Minibinder variants against an Amborella trichopoda helical protein

This site posed the problem of covering a largely nonpolar helical surface, rich in leucine and isoleucine, while accommodating the polar and charged groups scattered across it. The target was the bifunctional inhibitor/plant lipid transfer protein/seed storage helical domain-containing protein from Amborella trichopoda.

Target sequence: MAQIRVSGLAILAMVVLSAYETDAQLLLCAQVNIYLLPCRASILDSNILPTSICCSSLQALATLSLGPPDRRKECCQCCKNYLLSLNILVALNLFNQCNCNPGFPFDPNFDCNSL

The starting design was a 63-residue minibinder that met the target with two helices and a loop.

Starting sequence: MSDPEVLRVFAGFVRAIQEAVAAGRSGELSPRDALSELARIPRDLQRFLRENGLAAPDEAAAQ

This is the structural model for those sequences.
Amino acid sequence: MAQIRVSGLAILAMVVLSAYETDAQLLLCAQVNIYLLPCRASILDSNILPTSICCSSLQALATLSLGPPDRRKECCQCCKNYLLSLNILVALNLFNQCNCNPGFPFDPNFDCNSL
Amino acid sequence: MSDPEVLRVFAGFVRAIQEAVAAGRSGELSPRDALSELARIPRDLQRFLRENGLAAPDEAAAQ
Repeated sequence: MAQIRVSGLAILAMVVLSAYETDAQLLLCAQVNIYLLPCRASILDSNILPTSICCSSLQALATLSLGPPDRRKECCQCCKNYLLSLNILVALNLFNQCNCNPGFPFDPNFDCNSL
Repeated sequence: MSDPEVLRVFAGFVRAIQEAVAAGRSGELSPRDALSELARIPRDLQRFLRENGLAAPDEAAAQ
């Protein structure tokens, strides 16, 4: 199995492959993070209602996410990582507040691999 | 700036983001060059949001 065969060369190969995949994932998550930027106030304080700009940006996120099935899973992980980076540990209702549906909840505890 | 004008300017930012990502995915730009293009957009967008009263307070969430 892969764990038994993880030697120094196998570890190096996985690091190289991860660096390549990381560049592609960083591109997608960079796009997602920029789309979340107009919503930062509402993300940081659930009492602040999302602006029309925030909701327009989340529609762009939903459009991005509803492409290929793998993209939905990756966008889910980008959003989860974004919430965790802000130490937000509970689900937010922002997608519903903006009437958008990226295909996953805005929830740092959601299992994106279940998509 | 009025709400319709703000949304029109924001649509321009969305288009610029989409174009940079598309260039990275098509191979017109390397992923790293596409990330460099995307790194410039957040600064202009944050300035735009601040100028229009739409940015999060710098310390509101921390305090």

All structures were predicted, and every change in binding was computed from them rather than measured. Each candidate made one swap in the current lead, the best binder up to that point.

1. The first candidate changed Ile17 to Thr in binder helix 1, where isoleucine lay against target Gln31, Ile34 and Tyr35. It was predicted to bind far more strongly than the starting design and became the current lead. Threonine kept the Gln31 and Ile34 contacts, while binder Ile41 replaced binder Leu38 against target Ile34. A smaller, more polar side chain may have let the helices settle better beside the target's glutamine.

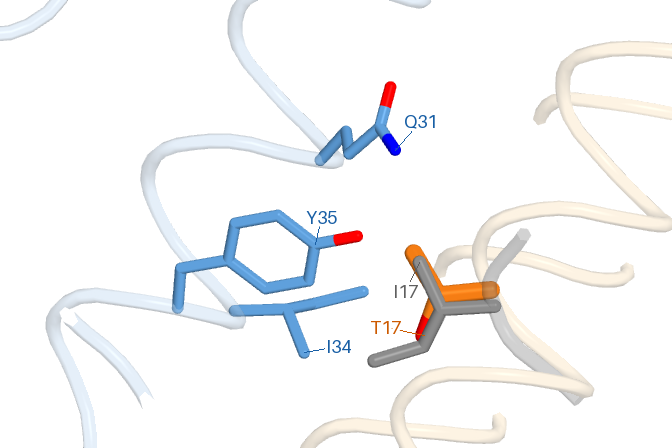
Ile17 to Thr, with the old side chain in gray, the new one in orange, and target Gln31, Ile34 and Tyr35 in blue. These views use one predicted model apiece and draw its polar contacts as dashes; the discussion ignores those that don't recur across predictions.

2. Gln18 to Tyr altered the next binder position, which only grazed target Gln31 and Tyr35. In silico, affinity fell far below that of the current lead. No reliable pose emerged, so crowding by the aromatic ring remained a conjecture.

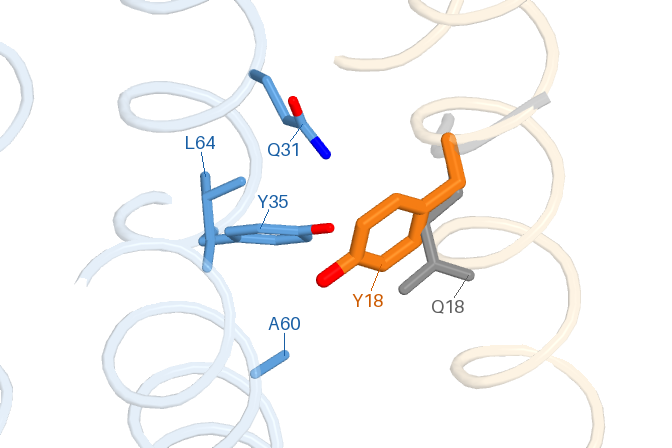
Gln18 to Tyr, with target Gln31, Tyr35, Ala60 and Leu64.

3. In binder helix 2, Leu35 to Gln replaced a side chain resting on target Leu26 and Leu27. With this swap, modelled binding weakened sharply. Glutamine hardly met either leucine, suggesting that a polar amide was a poor partner for this greasy patch.

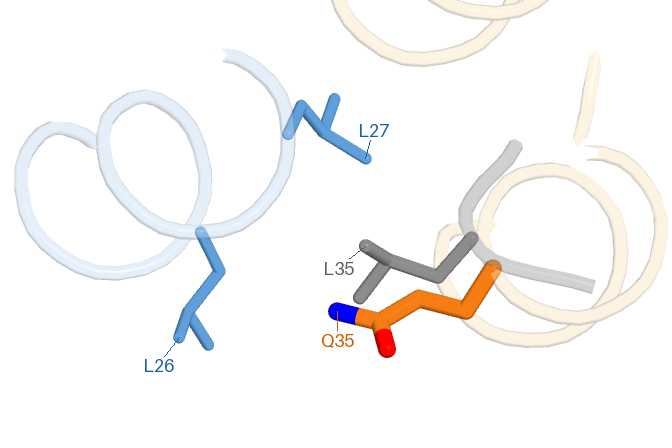
Leu35 to Gln, with target Leu26 and Leu27.

4. Leu49 to Phe enlarged a binder helix 2 residue that touched target Leu37 and Pro38. The candidate was predicted to bind far less strongly than the current lead. It could not be placed with confidence, though the rigid ring may have been unable to fit where leucine had.

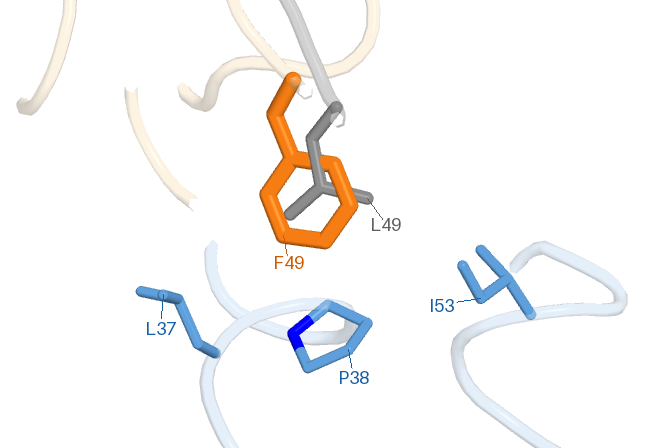
Leu49 to Phe, with target Leu37, Pro38 and Ile53.

5. Gln46 to Met removed an amide from binder helix 2, where it leaned on target Leu37. Computed affinity declined steeply relative to the current lead. Methionine still touched Leu37, so the contacts did not explain the loss.

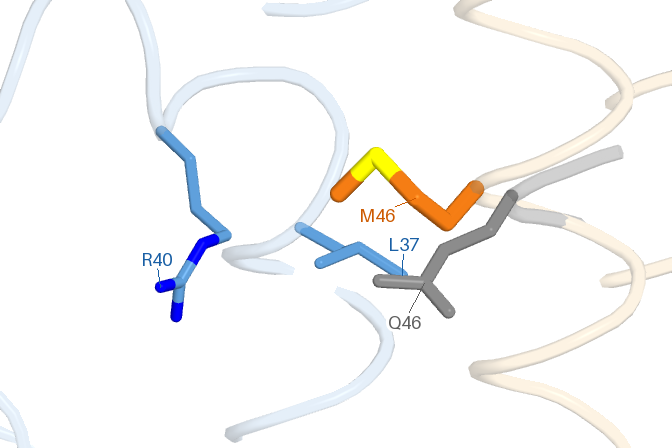
Gln46 to Met, with target Leu37 and Arg40.

6. Leu49 to Met put a flexible chain at the binder position covering target Leu37 and Pro38. With methionine there, predicted binding weakened. The new residue kept Pro38 but lost Leu37, suggesting that leucine's branched shape was better at spanning the pair.

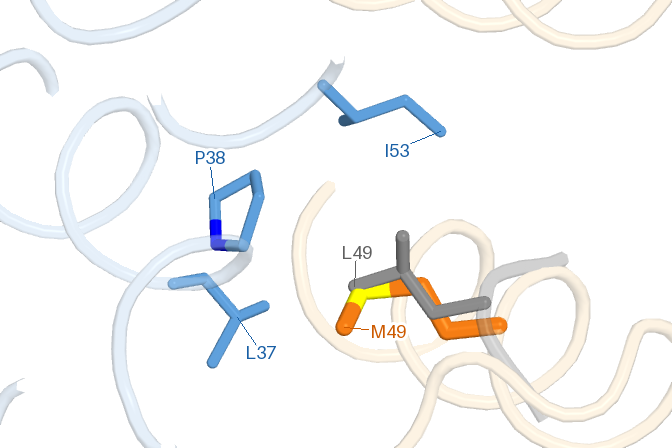
Leu49 to Met, with target Leu37, Pro38 and Ile53.

7. Early in binder helix 2, Pro31 to Thr replaced a ring that sat against target Asp23. This candidate was predicted to bind more strongly than the current lead and took its place. Threonine hydrogen-bonded to Asp23 and also reached target Leu27, which binder Leu38 no longer touched. The gain probably came from offering the carboxylate a hydrogen-bond donor, which proline lacks.

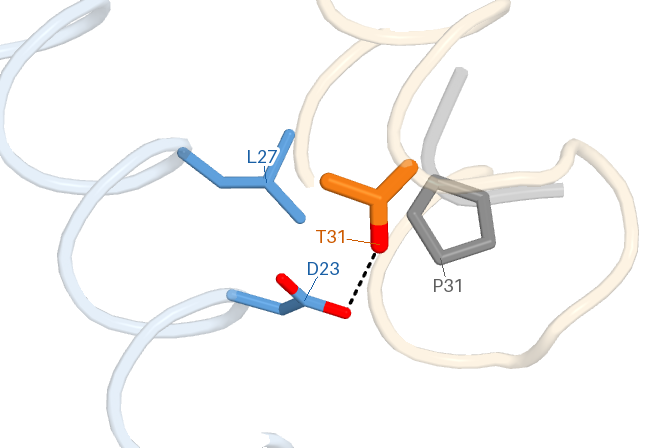
Pro31 to Thr, with target Asp23 and Leu27.

8. Leu54 to Val shortened a binder loop residue that only brushed target Thr51 and Ile53. In silico, affinity dropped far below that of the current lead. Valine settled against Ile53, but binder Leu49 lost target Leu37, binder Ala56 lost target Ala41, and the salt bridge from binder Asp58 to target Arg40 disappeared. Branching close to the backbone may have displaced the loop.

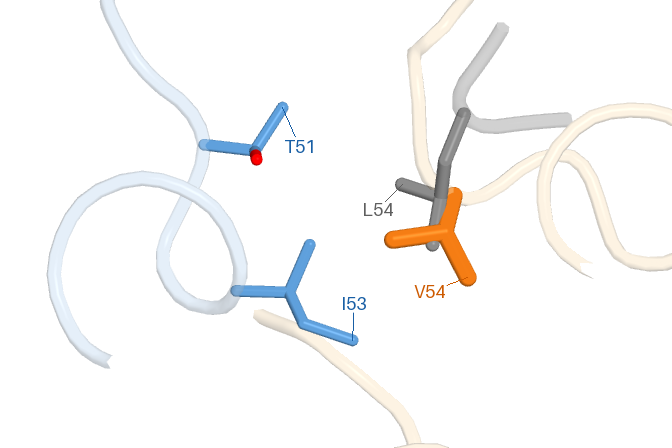
Leu54 to Val, with target Thr51 and Ile53.

9. Leu45 to Glu introduced an acid where binder helix 2 met target Leu37. With this swap, computed binding weakened greatly. Glutamate still touched Leu37, but binder Leu49 came away from target Leu37 and Pro38. The cost of partly burying a charge probably unsettled this nonpolar cluster.

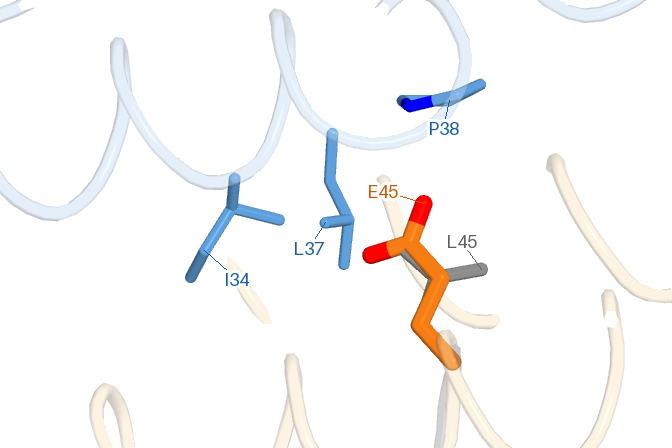
Leu45 to Glu, with target Ile34, Leu37 and Pro38.

10. Gln46 to Trp placed a large aromatic group at another binder position touching target Leu37. The candidate was predicted to bind much less strongly than the current lead. Tryptophan contacted target Leu37 and Arg40, while binder Leu49 and Ala56 lost their respective contacts with them. The ring may have displaced its neighbours, although the methionine result suggested that losing glutamine was costly in itself.

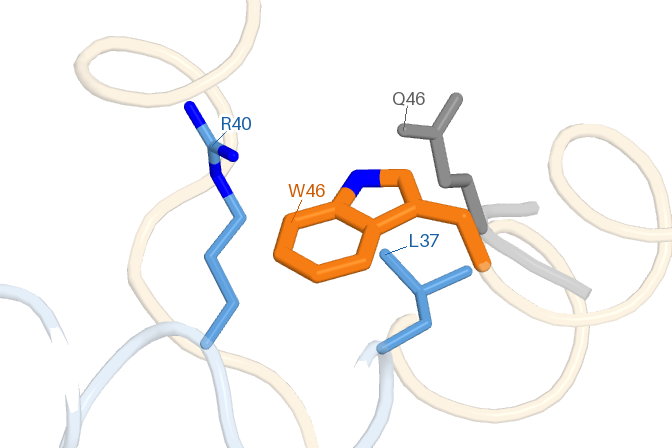
Gln46 to Trp, with target Leu37 and Arg40.

11. Leu54 to Glu added a charge to the binder loop, where leucine skimmed target Thr51 and Ile53. Modelled affinity declined relative to the current lead. Glutamate lay against both residues and hydrogen-bonded to Thr51, so the contacts gave no clear reason for the decline.

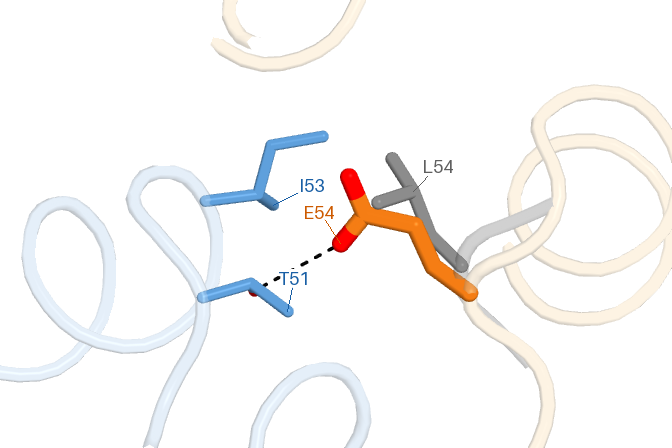
Leu54 to Glu, with target Thr51 and Ile53.

12. Arg25 to Leu removed a positive charge in binder helix 1 that sat near the similarly charged target Arg71. With leucine there, predicted binding held about steady, and the swap was not kept. Leucine touched target Ala24 and Leu27, but neither this packing nor relief of the repulsion appeared to matter much.

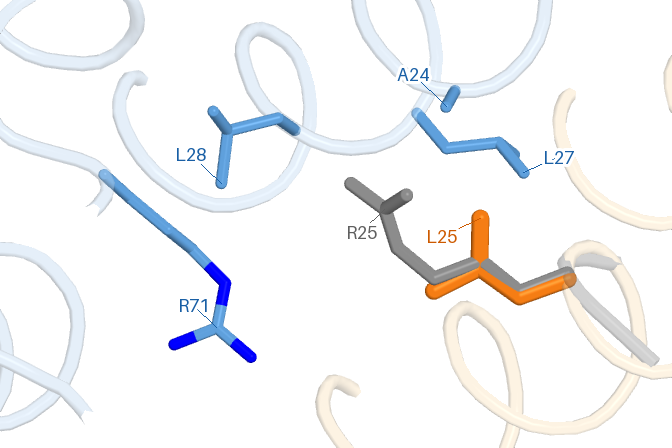
Arg25 to Leu, with target Ala24, Leu27, Leu28 and Arg71.

13. Leu45 to Arg put a positive charge in place of the binder leucine adjoining target Leu37. This candidate was predicted to bind far less strongly than the current lead. Arginine moved onto target Pro38, and nearby packing rearranged, with binder Gln46 losing target Leu37. Together with the glutamate result, this suggested a position unsuited to either charge.

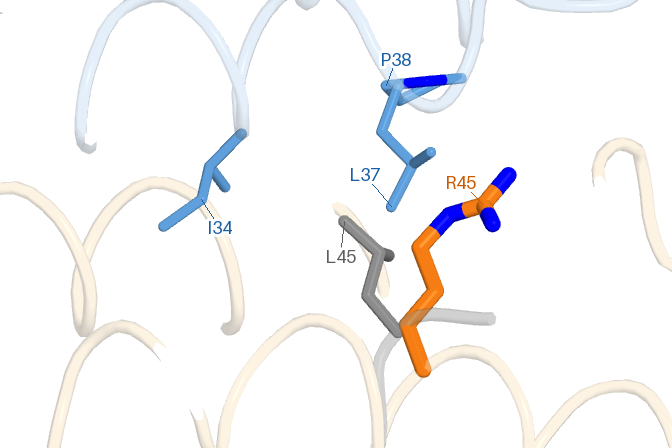
Leu45 to Arg, with target Ile34, Leu37 and Pro38.

14. Leu35 to Val trimmed the binder side chain spanning target Leu26 and Leu27. In silico, affinity fell sharply relative to the current lead. Valine reached only Leu26, although binder Leu38 picked up Leu27. The position seemed to need leucine's length as well as its nonpolar character.

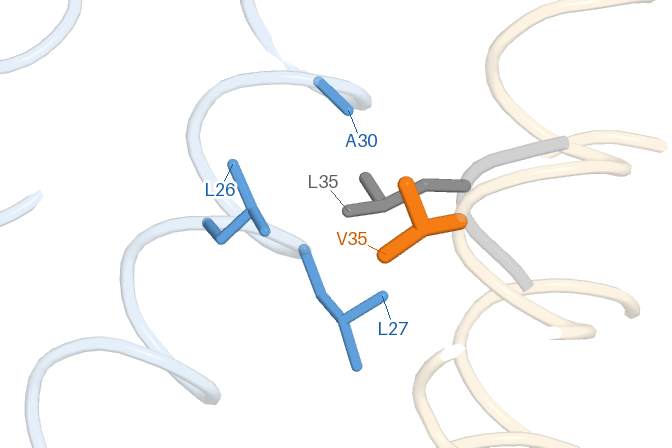
Leu35 to Val, with target Leu26, Leu27 and Ala30.

15. Thr17 to Ile restored the binder's original residue where threonine touched target Gln31 and Ile34. With this reversal, modelled binding weakened greatly. Isoleucine added target Tyr35, but binder Leu38, Ile41 and Leu49 lost target Ala30, Ile34 and Leu37, respectively. Extra bulk on helix 1 may have shifted how helix 2 was seated.

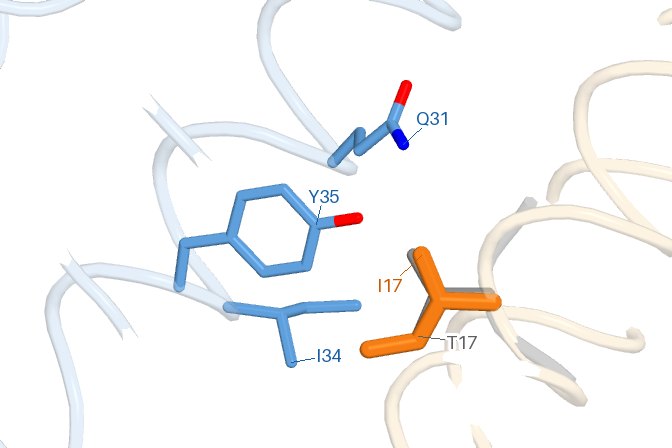
Thr17 to Ile, with target Gln31, Ile34 and Tyr35.

16. Pro42 to Ala changed a residue within binder helix 2 that rested on target Ile34. The candidate was predicted to bind more strongly than the current lead and was carried forward. Alanine kept Ile34, binder Leu38 replaced binder Ile41 against that residue, and binder Arg25 no longer sat near target Arg71. Because proline interrupts helical hydrogen bonding, alanine probably allowed a more regular helix.

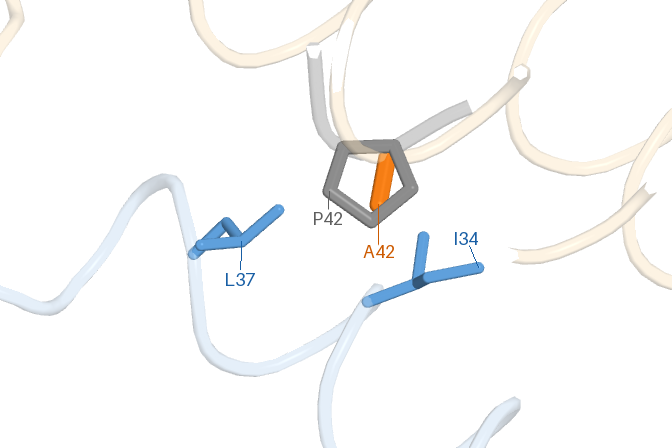
Pro42 to Ala, with target Ile34 and Leu37.

17. Glu37 to Ala removed an acid from binder helix 2 that had no lasting contact with the target. Computed affinity was on par with the current lead, which was retained. Alanine made no lasting contact either, probably explaining the indifference despite some added packing elsewhere.

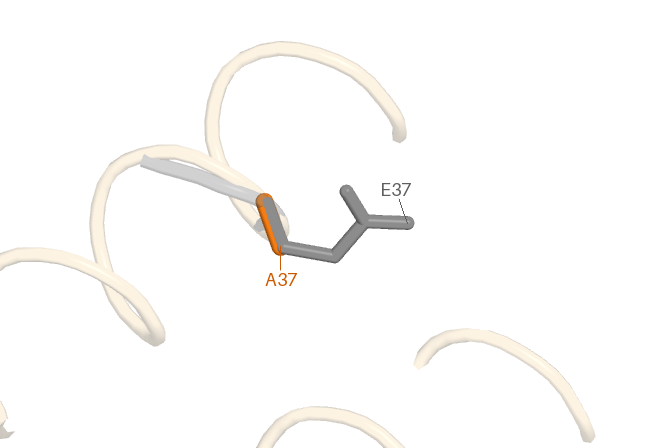
Glu37 to Ala, with no target residue near enough to be drawn.

18. Phe10 to Glu replaced a ring in binder helix 1 that covered target Pro38, Ile53 and Ser57. With glutamate there, predicted binding was essentially unchanged, and phenylalanine was retained. Glutamate kept Ile53 and hydrogen-bonded to Ser57. That bond may have offset the loss of the Pro38 contact and of the salt bridge between binder Asp58 and target Arg40.

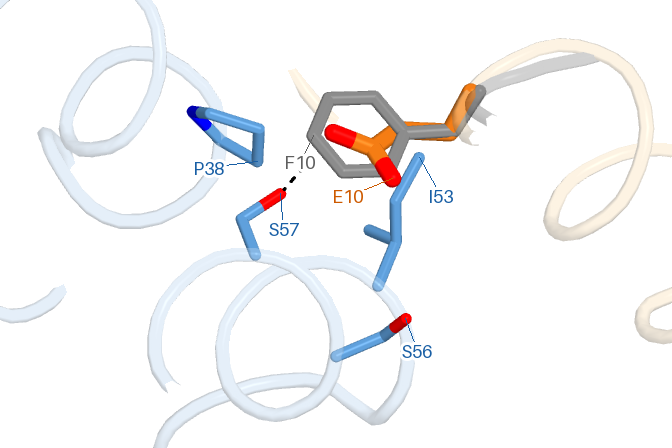
Phe10 to Glu, with target Pro38, Ile53, Ser56 and Ser57.

19. Val14 to Trp enlarged a binder helix 1 residue lying against target Tyr35. This candidate was predicted to bind less strongly than the current lead. Tryptophan kept Tyr35 and reached target Ser57, but binder Leu7 lost target Ile53. The bulky ring may have lifted that end of the helix.

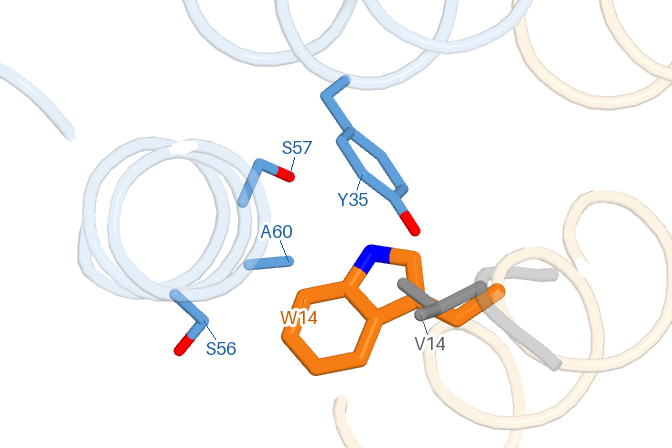
Val14 to Trp, with target Tyr35, Ser56, Ser57 and Ala60.

The best design overall was candidate 16, which combined Ile17 to Thr, Pro31 to Thr and Pro42 to Ala. Its interface was modelled with confidence, and its predicted binding was far stronger than that of the starting design.

Final sequence: MSDPEVLRVFAGFVRATQEAVAAGRSGELSTRDALSELARIARDLQRFLRENGLAAPDEAAAQ

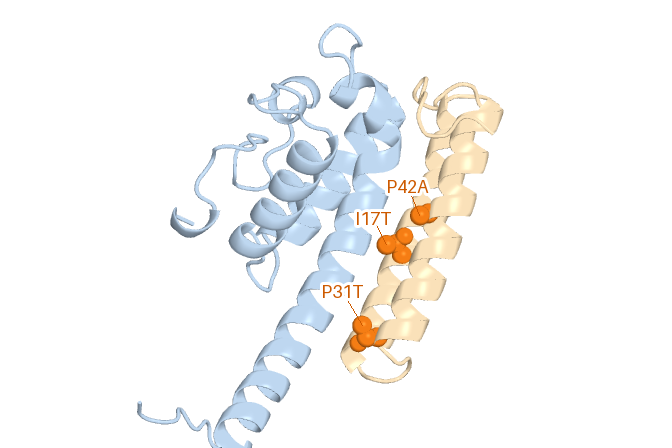
The final complex, with the target in pale blue, the binder in pale orange, and the side chains that differ from the start as orange spheres.

The predictions favored an interface carried by leucines on binder helix 2: Leu35 against target Leu26 and Leu27, Leu45 against target Leu37, and Leu49 across target Leu37 and Pro38. Shape appeared to count, since even the nonpolar replacements at binder positions 35 and 49 lowered computed affinity. Around this core, they favored a small Thr17 beside target Gln31 and Ile34, a hydrogen-bond donor such as Thr31 facing target Asp23, and a helix-friendly Ala42 against target Ile34. Binder Gln46 and Leu54 outperformed their replacements for reasons that direct contacts left unclear, and the best design retained the loop's salt bridge from Asp58 to target Arg40.

Binder positions 10, 25 and 37 each tolerated the one alternative tried. The predictions argued against charge at binder position 45, a shorter or polar residue at 35, isoleucine at 17, proline at 31 or 42, and the bulky aromatics tried at 14, 18, 46 and 49. Overall, they favored modestly sized side chains that let both helices sit against the target together.